# Replacements in an antibody Fv against a Macrococcus XRE family transcriptional regulator

Target, the XRE family transcriptional regulator: MTDKDIVQAIKWHRENKEIKSQDVAEMLGHIPSKYSKIERGEQVITGLELVKIAEYFGMTVEELVRVPSRKR

Starting Fv, each chain numbered sequentially: VH: EVQLVESGGGLVQPGGSLRLSCAASGFTDDDFHTHWVRQAPGKGLEWVASINTDRDYTSYADSVKGRFTISADTSKNTAYLQMNSLRAEDTAVYYCARIDHRRRRPGVARPAFAYWGQGTLVTVSS VL: DIQMTQSPSSLSASVGDRVTITCRASQSVGRNLAWYQQKPGKAPKLLIYSASYLLSGVPSRFSGSRSGTDFTLTISSLQPEDFATYYCQQDYPYRTFGQGTKVEIK

Co-folded model of the target and the binder:
């Protein structure tokens, strides 16, 4: 699992929940461009940011960092 | 004022193809996902596919994956559902739907499909 | 995928009755549940989102509640315009609707 895999999963969940990137940036205390860079993998996401995003989406970190499987 | 209008439904033979359109008007926020939801005659609702405004996020139900493709033309405020390899079980009224992002706030209740079109009927029959 | 099971599948009631419809998720969905009303030949209409919040313009006789994975739609005093089919819907990770509950005139 790479940093790029993690931020791609975050984007997937954000889009699935229809949460605007600017709202995540505001929650983190970032300007929108900083969050956009994090989500594109152009800046490294911190552990604290990961935990805060998981809480904001109502998810565990384990759920946040993986795109859900269709199989059950 | 705000409106979603589906079009492109019709009668098609099994194995055939059809392209549905969902034209949006009156929306003031360009960051809306468009969703397709279908309902077979006398049956319940089934989510089919979704696309975001940037067209870099798509999601499909297992029942249509590999056969249906969702796309969008943001200059026309229109989403499309290309339906290939149609089967009898694809017979349904197809609705497009959107949530109301204007009511979303951090820590507040999550929105649901507030806007629906009137639907377009697709009939797959020999 | 998360399965949403509605009960009952249909019911008969009179104007003025209290009506309760239940929707059970196969696993936790938090509060990510909506209720829709649908009349024949019409698109669904959103009534309740996030388990318990009424959409603006929805009559106060409608209410929603949650207990764990069990969700309830209640109509406190059924009106003639409330005879319809009701669907629950959740959106994590993929959107799933319940099978529907048809409310008919007794």
């Amino acid at each position: 699992m790479t940093d790029k895999d993690i931020v791609q999963a975050i984007k997937w969940h954000r889009e699935n929940k229809e949460i605007k990137s600017q709202d995540v940036a505001e929650m983190l205390g970032h300007i929108p461009s900083k969050y956009s860079k994090i989500e594109r993998g152009e800046q490294v996401i911190t552990g604290l940011e990961l935990v805060k995003i998981a809480e904001y989406f109502g998810m565990t970190v384990e759920e946040l960092v993986r795109v859900p499987s269709r199989k059950r | 004022e705000v409106q979603l209008v589906e079009s492109g439904g019709g009668l098609v033979q099994p194995g055939g193809s059809l392209r549905l359109s969902c034209a949006a008007s009156g929306f003031t926020d360009d960051d809306f996902h468009t969703h397709w939801v279908r309902q077979a005659p006398g049956k319940g609702l089934e989510w089919v596919a979704s696309i975001n405004t940037d067209r870099d996020y798509t999601s499909y139900a297992d029942s249509v994956k590999g056969r249906f493709t969702i796309s969008a033309d943001t200059s026309k405020n229109t989403a499309y559902l290309q339906m290939n390899s149609l089967r009898a079980e694809d017979t349904a009224v197809y609705y497009c739907a959107r949530i109301d992002h204007r009511r979303r706030r951090p820590g507040v209740a999550r929105p649901a499909f507030a806007y629906w079109g009137q639907g377009t009927l697709v009939t797959v029959s020999s | 995928d998360i399965q949403m099971t509605q009960s009952p599948s249909s019911l008969s009631a009179s104007v003025g009755d209290r009506v309760t419809i239940t929707c059970r998720a196969s696993q936790s969905v938090g509060r990510n549940l909506a209720w829709y009303q649908q009349k024949p030949g019409k698109a669904p209409k959103l009534l309740i989102y996030s388990a318990s919040y009424l959409l603006s313009g929805v009559p106060s006789r409608f209410s929603g509640s949650r207990s764990g994975t069990d969700f309830t739609l209640t109509i406190s005093s059924l009106q003639p315009e409330d005879f319809a089919t009701y669907y629950c819907q959740q959106d994590y990770p993929y959107r799933t609707f319940g099978q529907g509950t048809k409310v008919e005139i007794k």

Everything said here about structures and binding comes from computed predictions, not measurements.

## 1. Heavy H33Y + Y57K

Heavy H33Y + Y57K left predicted binding about unchanged. In CDR-H1, tyrosine still lay against target E18 but lacked the histidine's hydrogen bonds to E15. In CDR-H2, lysine gave up Y57's contacts with target W12, E15 and N16. Why these losses cost so little was unclear, and the starting design remained the running best.

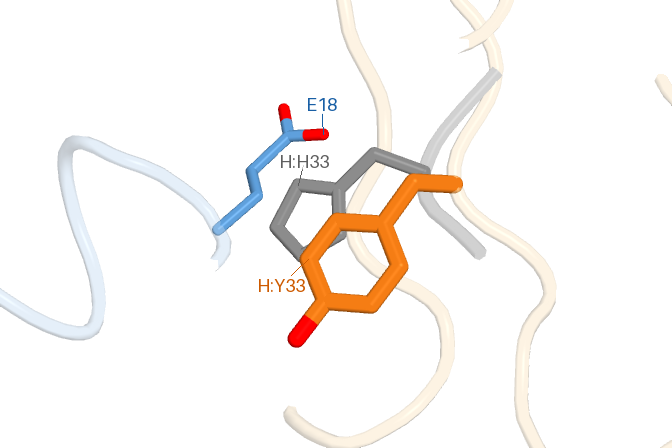
Heavy H33Y near target E18, with the old binder overlaid on the new pose (old side chain gray, new orange, target blue). Each close-up shows one of several predicted models, with close polar atoms joined by dashes; the text follows the consensus of the predictions, so the two can differ.

## 2. Heavy T34I

Heavy T34I was predicted to be tolerated, without a gain. Neither side chain at this CDR-H1 position engaged the target, and threonine stayed.

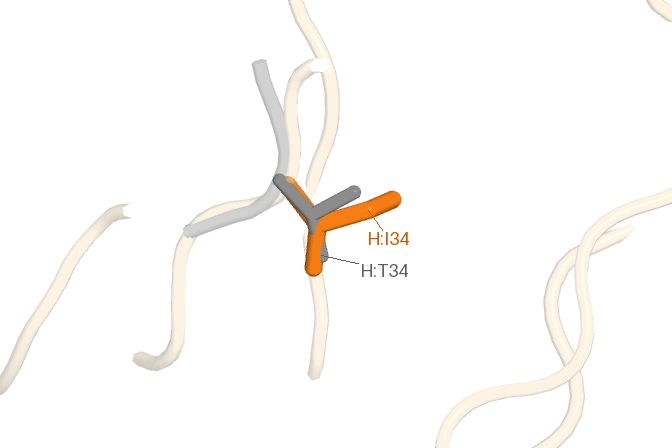
Heavy T34I, old binder overlaid on the new pose, with no target residue close enough to draw.

## 3. Heavy Y57S + R110T + light R95S

Heavy Y57S + R110T + light R95S ranked worse. The model could not place this mutant reliably, so its contacts were unknown. Light R95, in CDR-L3, had hydrogen-bonded to the backbone of target N16. Removing it together with the heavy Y57 ring may have left that region poorly held.

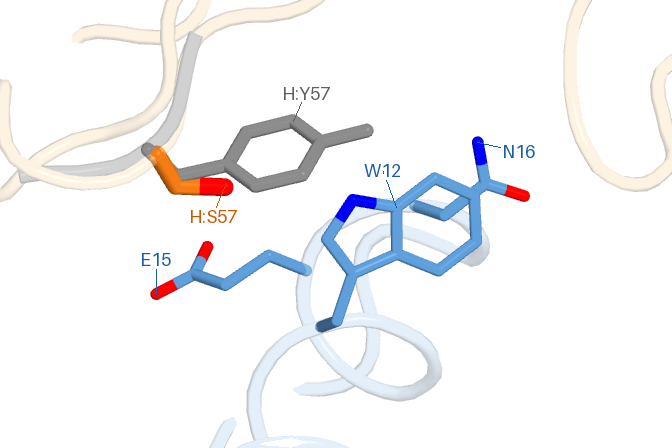
Heavy Y57S, overlaid on the earlier pose, with target W12, E15 and N16.

## 4. Heavy H33K + P106F

With heavy H33K + P106F, predicted affinity held about level. Lysine lost the bonds to target E15 but rested against E18, with a backbone hydrogen bond. In CDR-H3, phenylalanine lost the proline's contact with target Y56, while heavy R103 gained a salt bridge to E26. These changes may have offset one another, and neither replacement was kept.

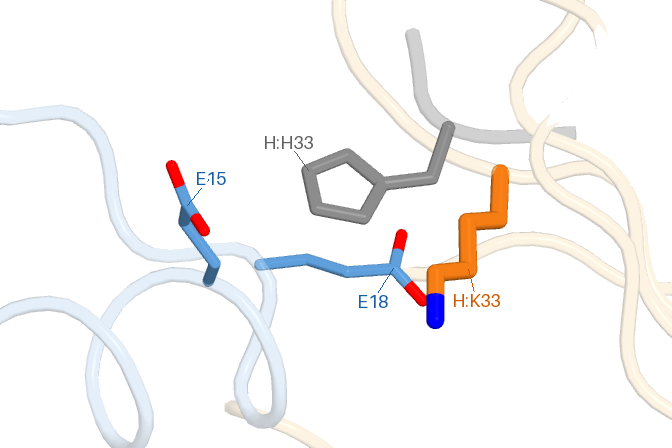
Heavy H33K beside target E15 and E18.

## 5. Heavy R110Y

Heavy R110Y ranked about the same and was set aside. The CDR-H3 arginine had sat near another positive charge, target K17. Tyrosine removed that pairing but found no lasting partner, suggesting that the repulsion had mattered little.

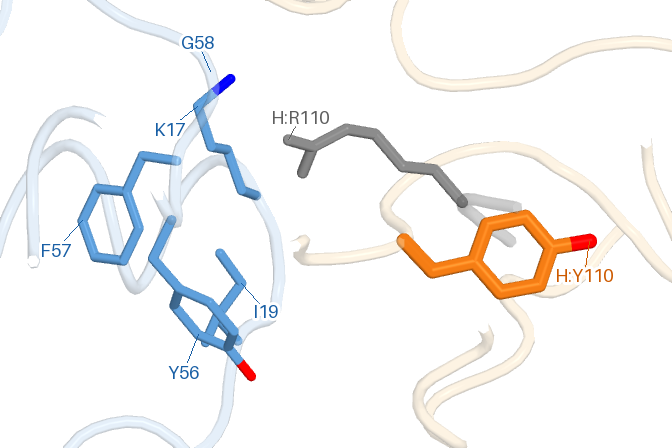
Heavy R110Y with target K17, I19, Y56, F57 and G58.

## 6. Heavy Y57K + A109P + P111Q

Predicted affinity rose sharply with heavy Y57K + A109P + P111Q, which became the running best. This time K57 formed a salt bridge with target E15. Two previously unengaged CDR-H3 positions joined the interface, P109 against target I19 and Y56, and Q111 against K17 and I19. Light R31 and N32 also gained hydrogen bonds to the target backbone at E55 and F57.

Moving the proline may have reshaped the loop to fit this partly hydrophobic patch. Y57K had brought no gain in mutant 1, but the three contributions could not be separated.

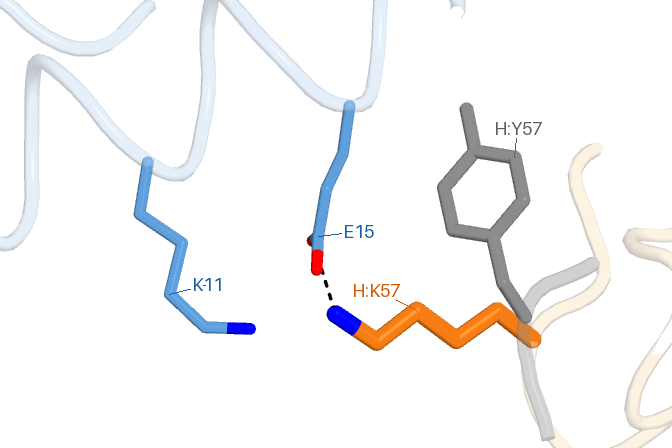
Heavy Y57K with target K11 and E15, the old binder overlaid on the new pose.

## 7. Heavy D29G + light N32D

Heavy D29G + light N32D was predicted to be severely damaging. Glycine abolished a salt bridge to target K20. In CDR-L1, aspartate formed one with K17 but lost the asparagine's hydrogen bonds to the backbone of F57 and G58. An amide can donate to backbone carbonyls and a carboxylate cannot, though either replacement could have caused the fall.

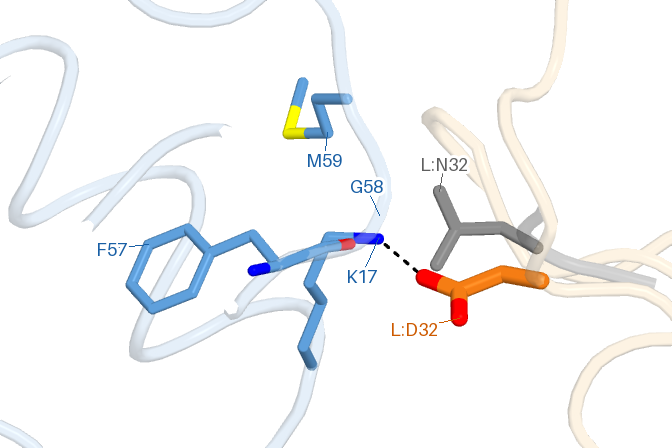
Light N32D with target K17, F57, G58 and M59.

## 8. Heavy I99V + R102S

Heavy I99V + R102S improved predicted binding and was carried forward. Both lay in CDR-H3. Valine touched target E18 as isoleucine had, and position 102 stayed out of contact, so the contacts did not explain the gain.

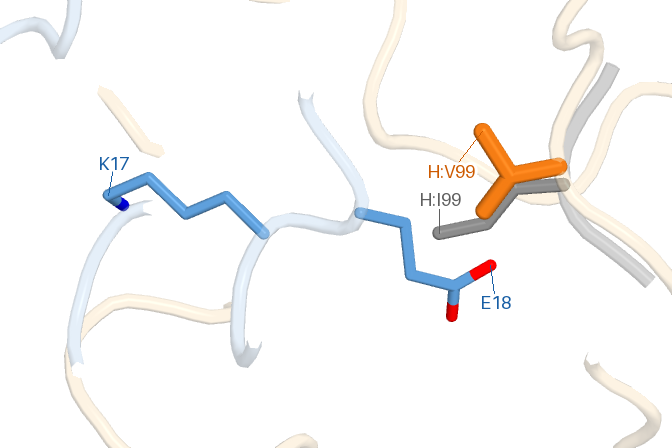
Heavy I99V near target K17 and E18.

## 9. Heavy R103Y + light V29Y + D91Y

By the model, heavy R103Y + light V29Y + D91Y was far less likely to bind, and no trustworthy arrangement emerged. Heavy R103 had made salt bridges with target D23 and E26, while light V29 had only grazed G58, and light D91 had brushed N16 and K17. Lost charge pairing or crowding by the new rings was plausible, but neither could be confirmed.

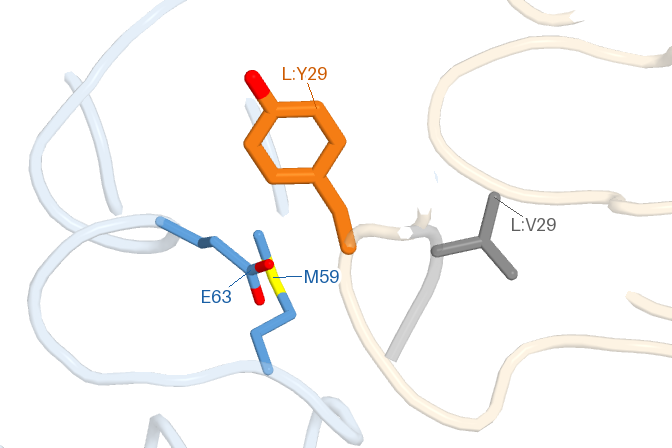
Light V29Y, overlaid on the earlier pose, with target M59 and E63.

## 10. Light P93A

Light P93A ranked far better and became the running best. Alanine kept the proline's contact with target P68, and the gains came elsewhere. Light S28 and G30 reached target E63, and heavy K65 hydrogen-bonded to the backbone of K71, although light Y94 lost a bond to R70. Freeing CDR-L3 from the proline ring probably let the surrounding loops settle more favorably.

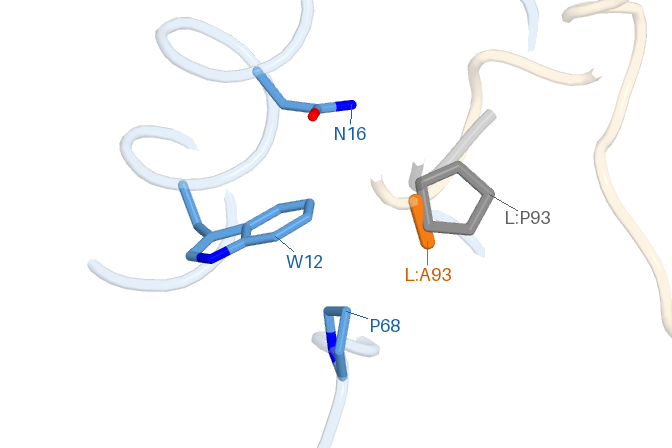
Light P93A with target W12, N16 and P68.

## 11. Heavy K57R + light N32Q

Predicted affinity fell steeply with heavy K57R + light N32Q. Arginine preserved the salt bridge to target E15. Glutamine still bonded to K17 but, like aspartate earlier, missed the backbone of F57 and G58, suggesting that the amide's reach mattered too. Heavy framework contacts with target R70, K71 and R72 also disappeared, and neither replacement was tested alone.

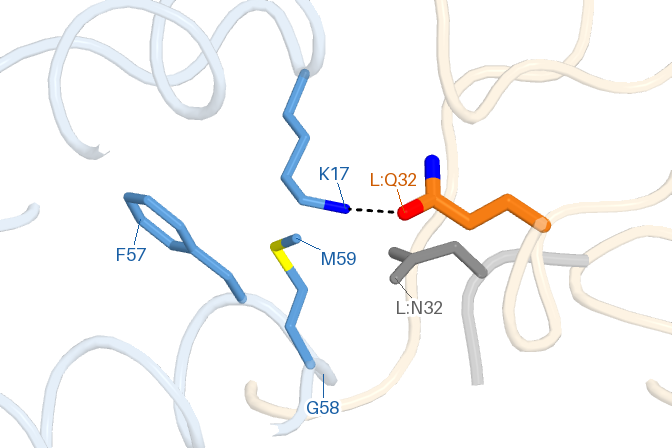
Light N32Q with target K17, F57, G58 and M59.

## 12. Heavy D30S

Heavy D30S made no clear difference to predicted binding and was not kept. Neither residue at this CDR-H1 position held onto the target, so its charge appeared dispensable.

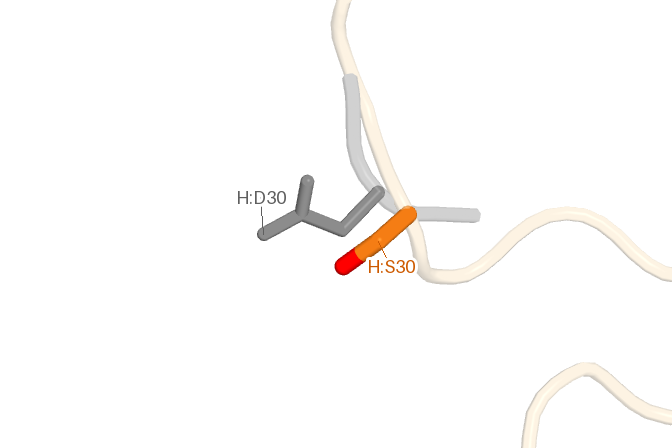
Heavy D30S, with no target residue near enough to show.

## 13. Heavy H33Y + light Y92F

Heavy H33Y + light Y92F reduced predicted binding. Heavy Y33 lacked the hydrogen bond that histidine by now made to target E18. Light F92 still covered target H13, M59 and E63, but lost the hydrogen bonds to H13 and the E63 backbone, the latter presumably because the hydroxyl was gone.

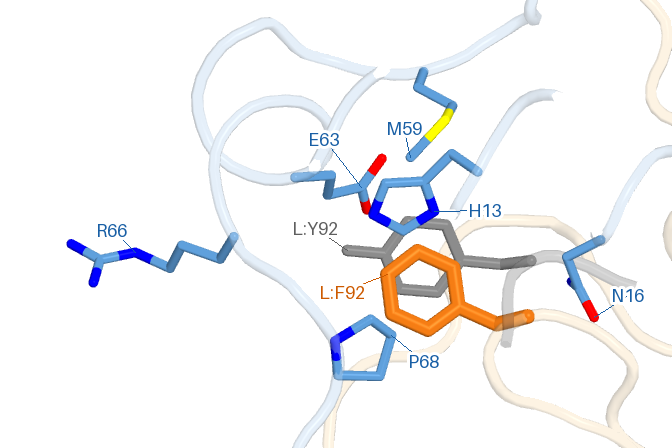
Light Y92F with target H13, N16, M59, E63, R66 and P68.

## 14. Heavy H33Y

Heavy H33Y alone also ranked worse, so the previous decline need not have involved light Y92F. The bond to target E18 again vanished, as did more distant contacts with E63, K71 and R72. The larger ring may have shifted the Fv, spoiling contacts that the design had not yet acquired when it tolerated this replacement in mutant 1.

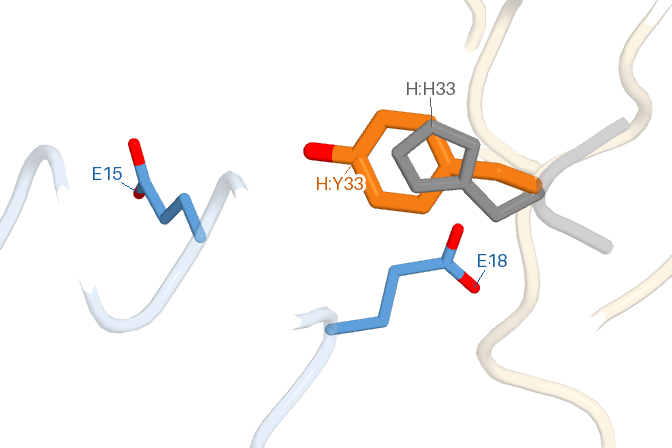
Heavy H33Y beside target E15 and E18.

## 15. Light R95V

Light R95V lowered predicted affinity. Arginine had both hydrogen-bonded to the backbone of target N16 and formed a salt bridge with E18, and the short, nonpolar valine could do neither. A new salt bridge from heavy R55 to target E15 did not compensate. This also made light R95S a plausible contributor to the decline of mutant 3.

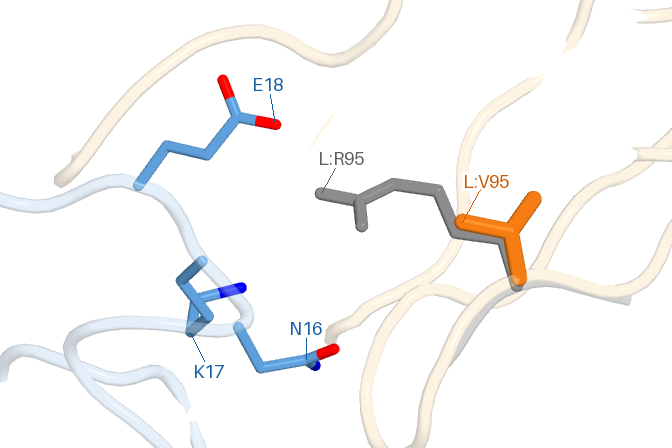
Light R95V with target N16, K17 and E18.

## 16. Heavy H101S + R110I

The model found heavy H101S + R110I about as likely to bind as the running best, which stayed. Serine lost the histidine's hydrogen bond and close contact with target E18, and light R95 lost its salt bridge there. Position 110 was unengaged either way. Apparently not every bond to E18 was needed, so R95's backbone bond may have been its more valuable one.

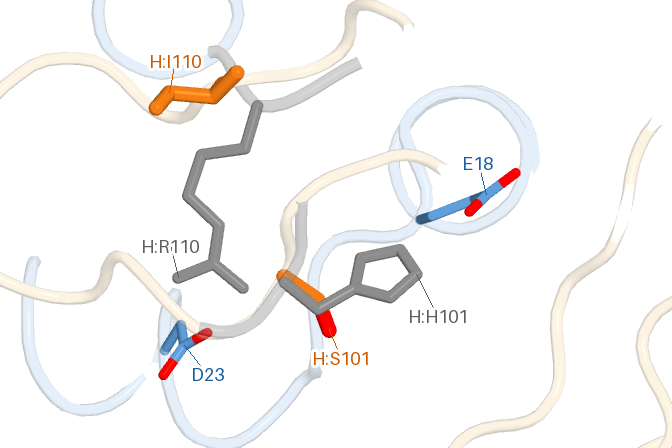
Heavy H101S + R110I with target E18 and D23.

## 17. Heavy A112G + light D91Y

Heavy A112G + light D91Y was predicted to be advantageous and became the running best. Light Y91 kept the backbone hydrogen bond to target N16 and now lay against K17, whose long aliphatic stem suits an aromatic ring. Heavy G112 made no contact but may have given CDR-H3 room, as neighboring Q111 gained a bond to the K17 backbone. Light R31 and Y92 lost some contacts.

The credit could not be divided, but light D91Y, also present in mutant 9, was evidently acceptable in this setting.

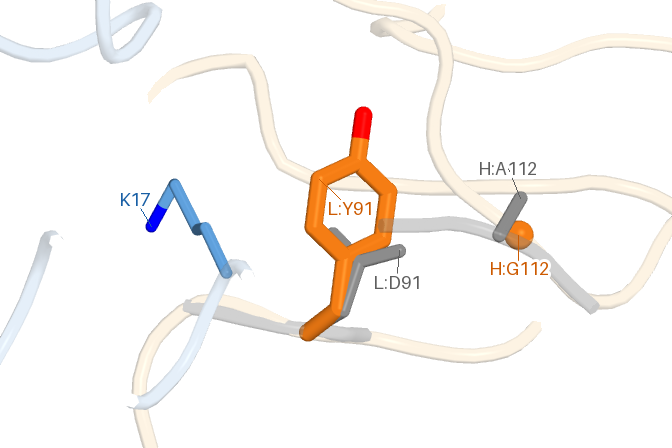
Light D91Y + heavy A112G with target K17.

## 18. Heavy S59A + R103K

Predicted binding was essentially unchanged by heavy S59A + R103K, and neither was adopted. In CDR-H2, alanine sat against target R72, which serine had only skimmed. Heavy R103 no longer made its earlier salt bridges, and lysine formed none.

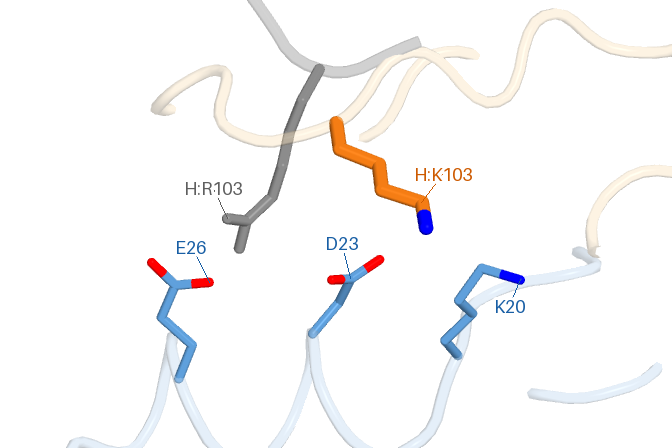
Heavy R103K with target K20, D23 and E26.

## What the predictions favor for this target

The best design was mutant 17, which ranked far above the start, with a confidently predicted interface. It carried heavy Y57K + I99V + R102S + A109P + P111Q + A112G and light D91Y + P93A.

Final sequence: VH: EVQLVESGGGLVQPGGSLRLSCAASGFTDDDFHTHWVRQAPGKGLEWVASINTDRDKTSYADSVKGRFTISADTSKNTAYLQMNSLRAEDTAVYYCARVDHSRRRPGVPRQGFAYWGQGTLVTVSS VL: DIQMTQSPSSLSASVGDRVTITCRASQSVGRNLAWYQQKPGKAPKLLIYSASYLLSGVPSRFSGSRSGTDFTLTISSLQPEDFATYYCQQYYAYRTFGQGTKVEIK

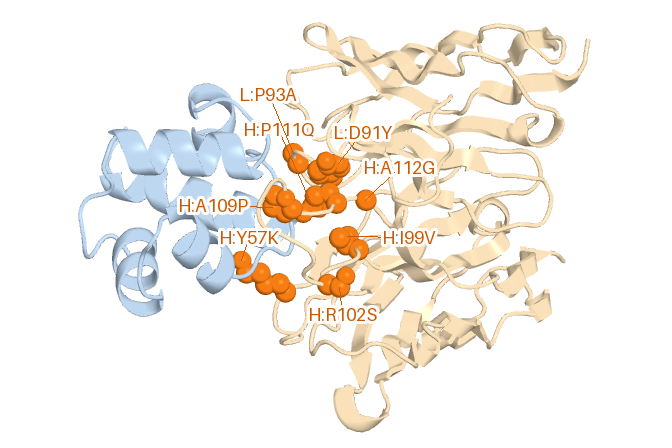
The final complex, target pale blue and binder pale orange, with side chains that differ from the start as orange spheres.

The modelled interface centered on target E15 to I19. There the predictions favored a long, positive donor at light 95 for the N16 backbone and E18, and histidine over tyrosine at heavy 33. As parts of combined replacements, they also favored lysine at heavy 57 for E15, proline at heavy 109 against I19 and Y56, and glutamine at heavy 111 and tyrosine at light 91 against K17.

Around this center, the favored design used a short amide at light 32 for the target backbone at F57 and G58, and tyrosines at light 92 and 94 over H13, M59, W12 and P68. Acidic heavy D62 and light D1 met the target's basic tail. Alanine in place of proline at light 93 was the only replacement to give a large predicted gain by itself.

The predictions argued against shortening light R95, enlarging heavy H33 to tyrosine and, less certainly, changing the charge or length of light N32. The replacements tried at the unengaged heavy positions 30 and 34, and tyrosine or isoleucine at heavy 110, offered no predicted benefit.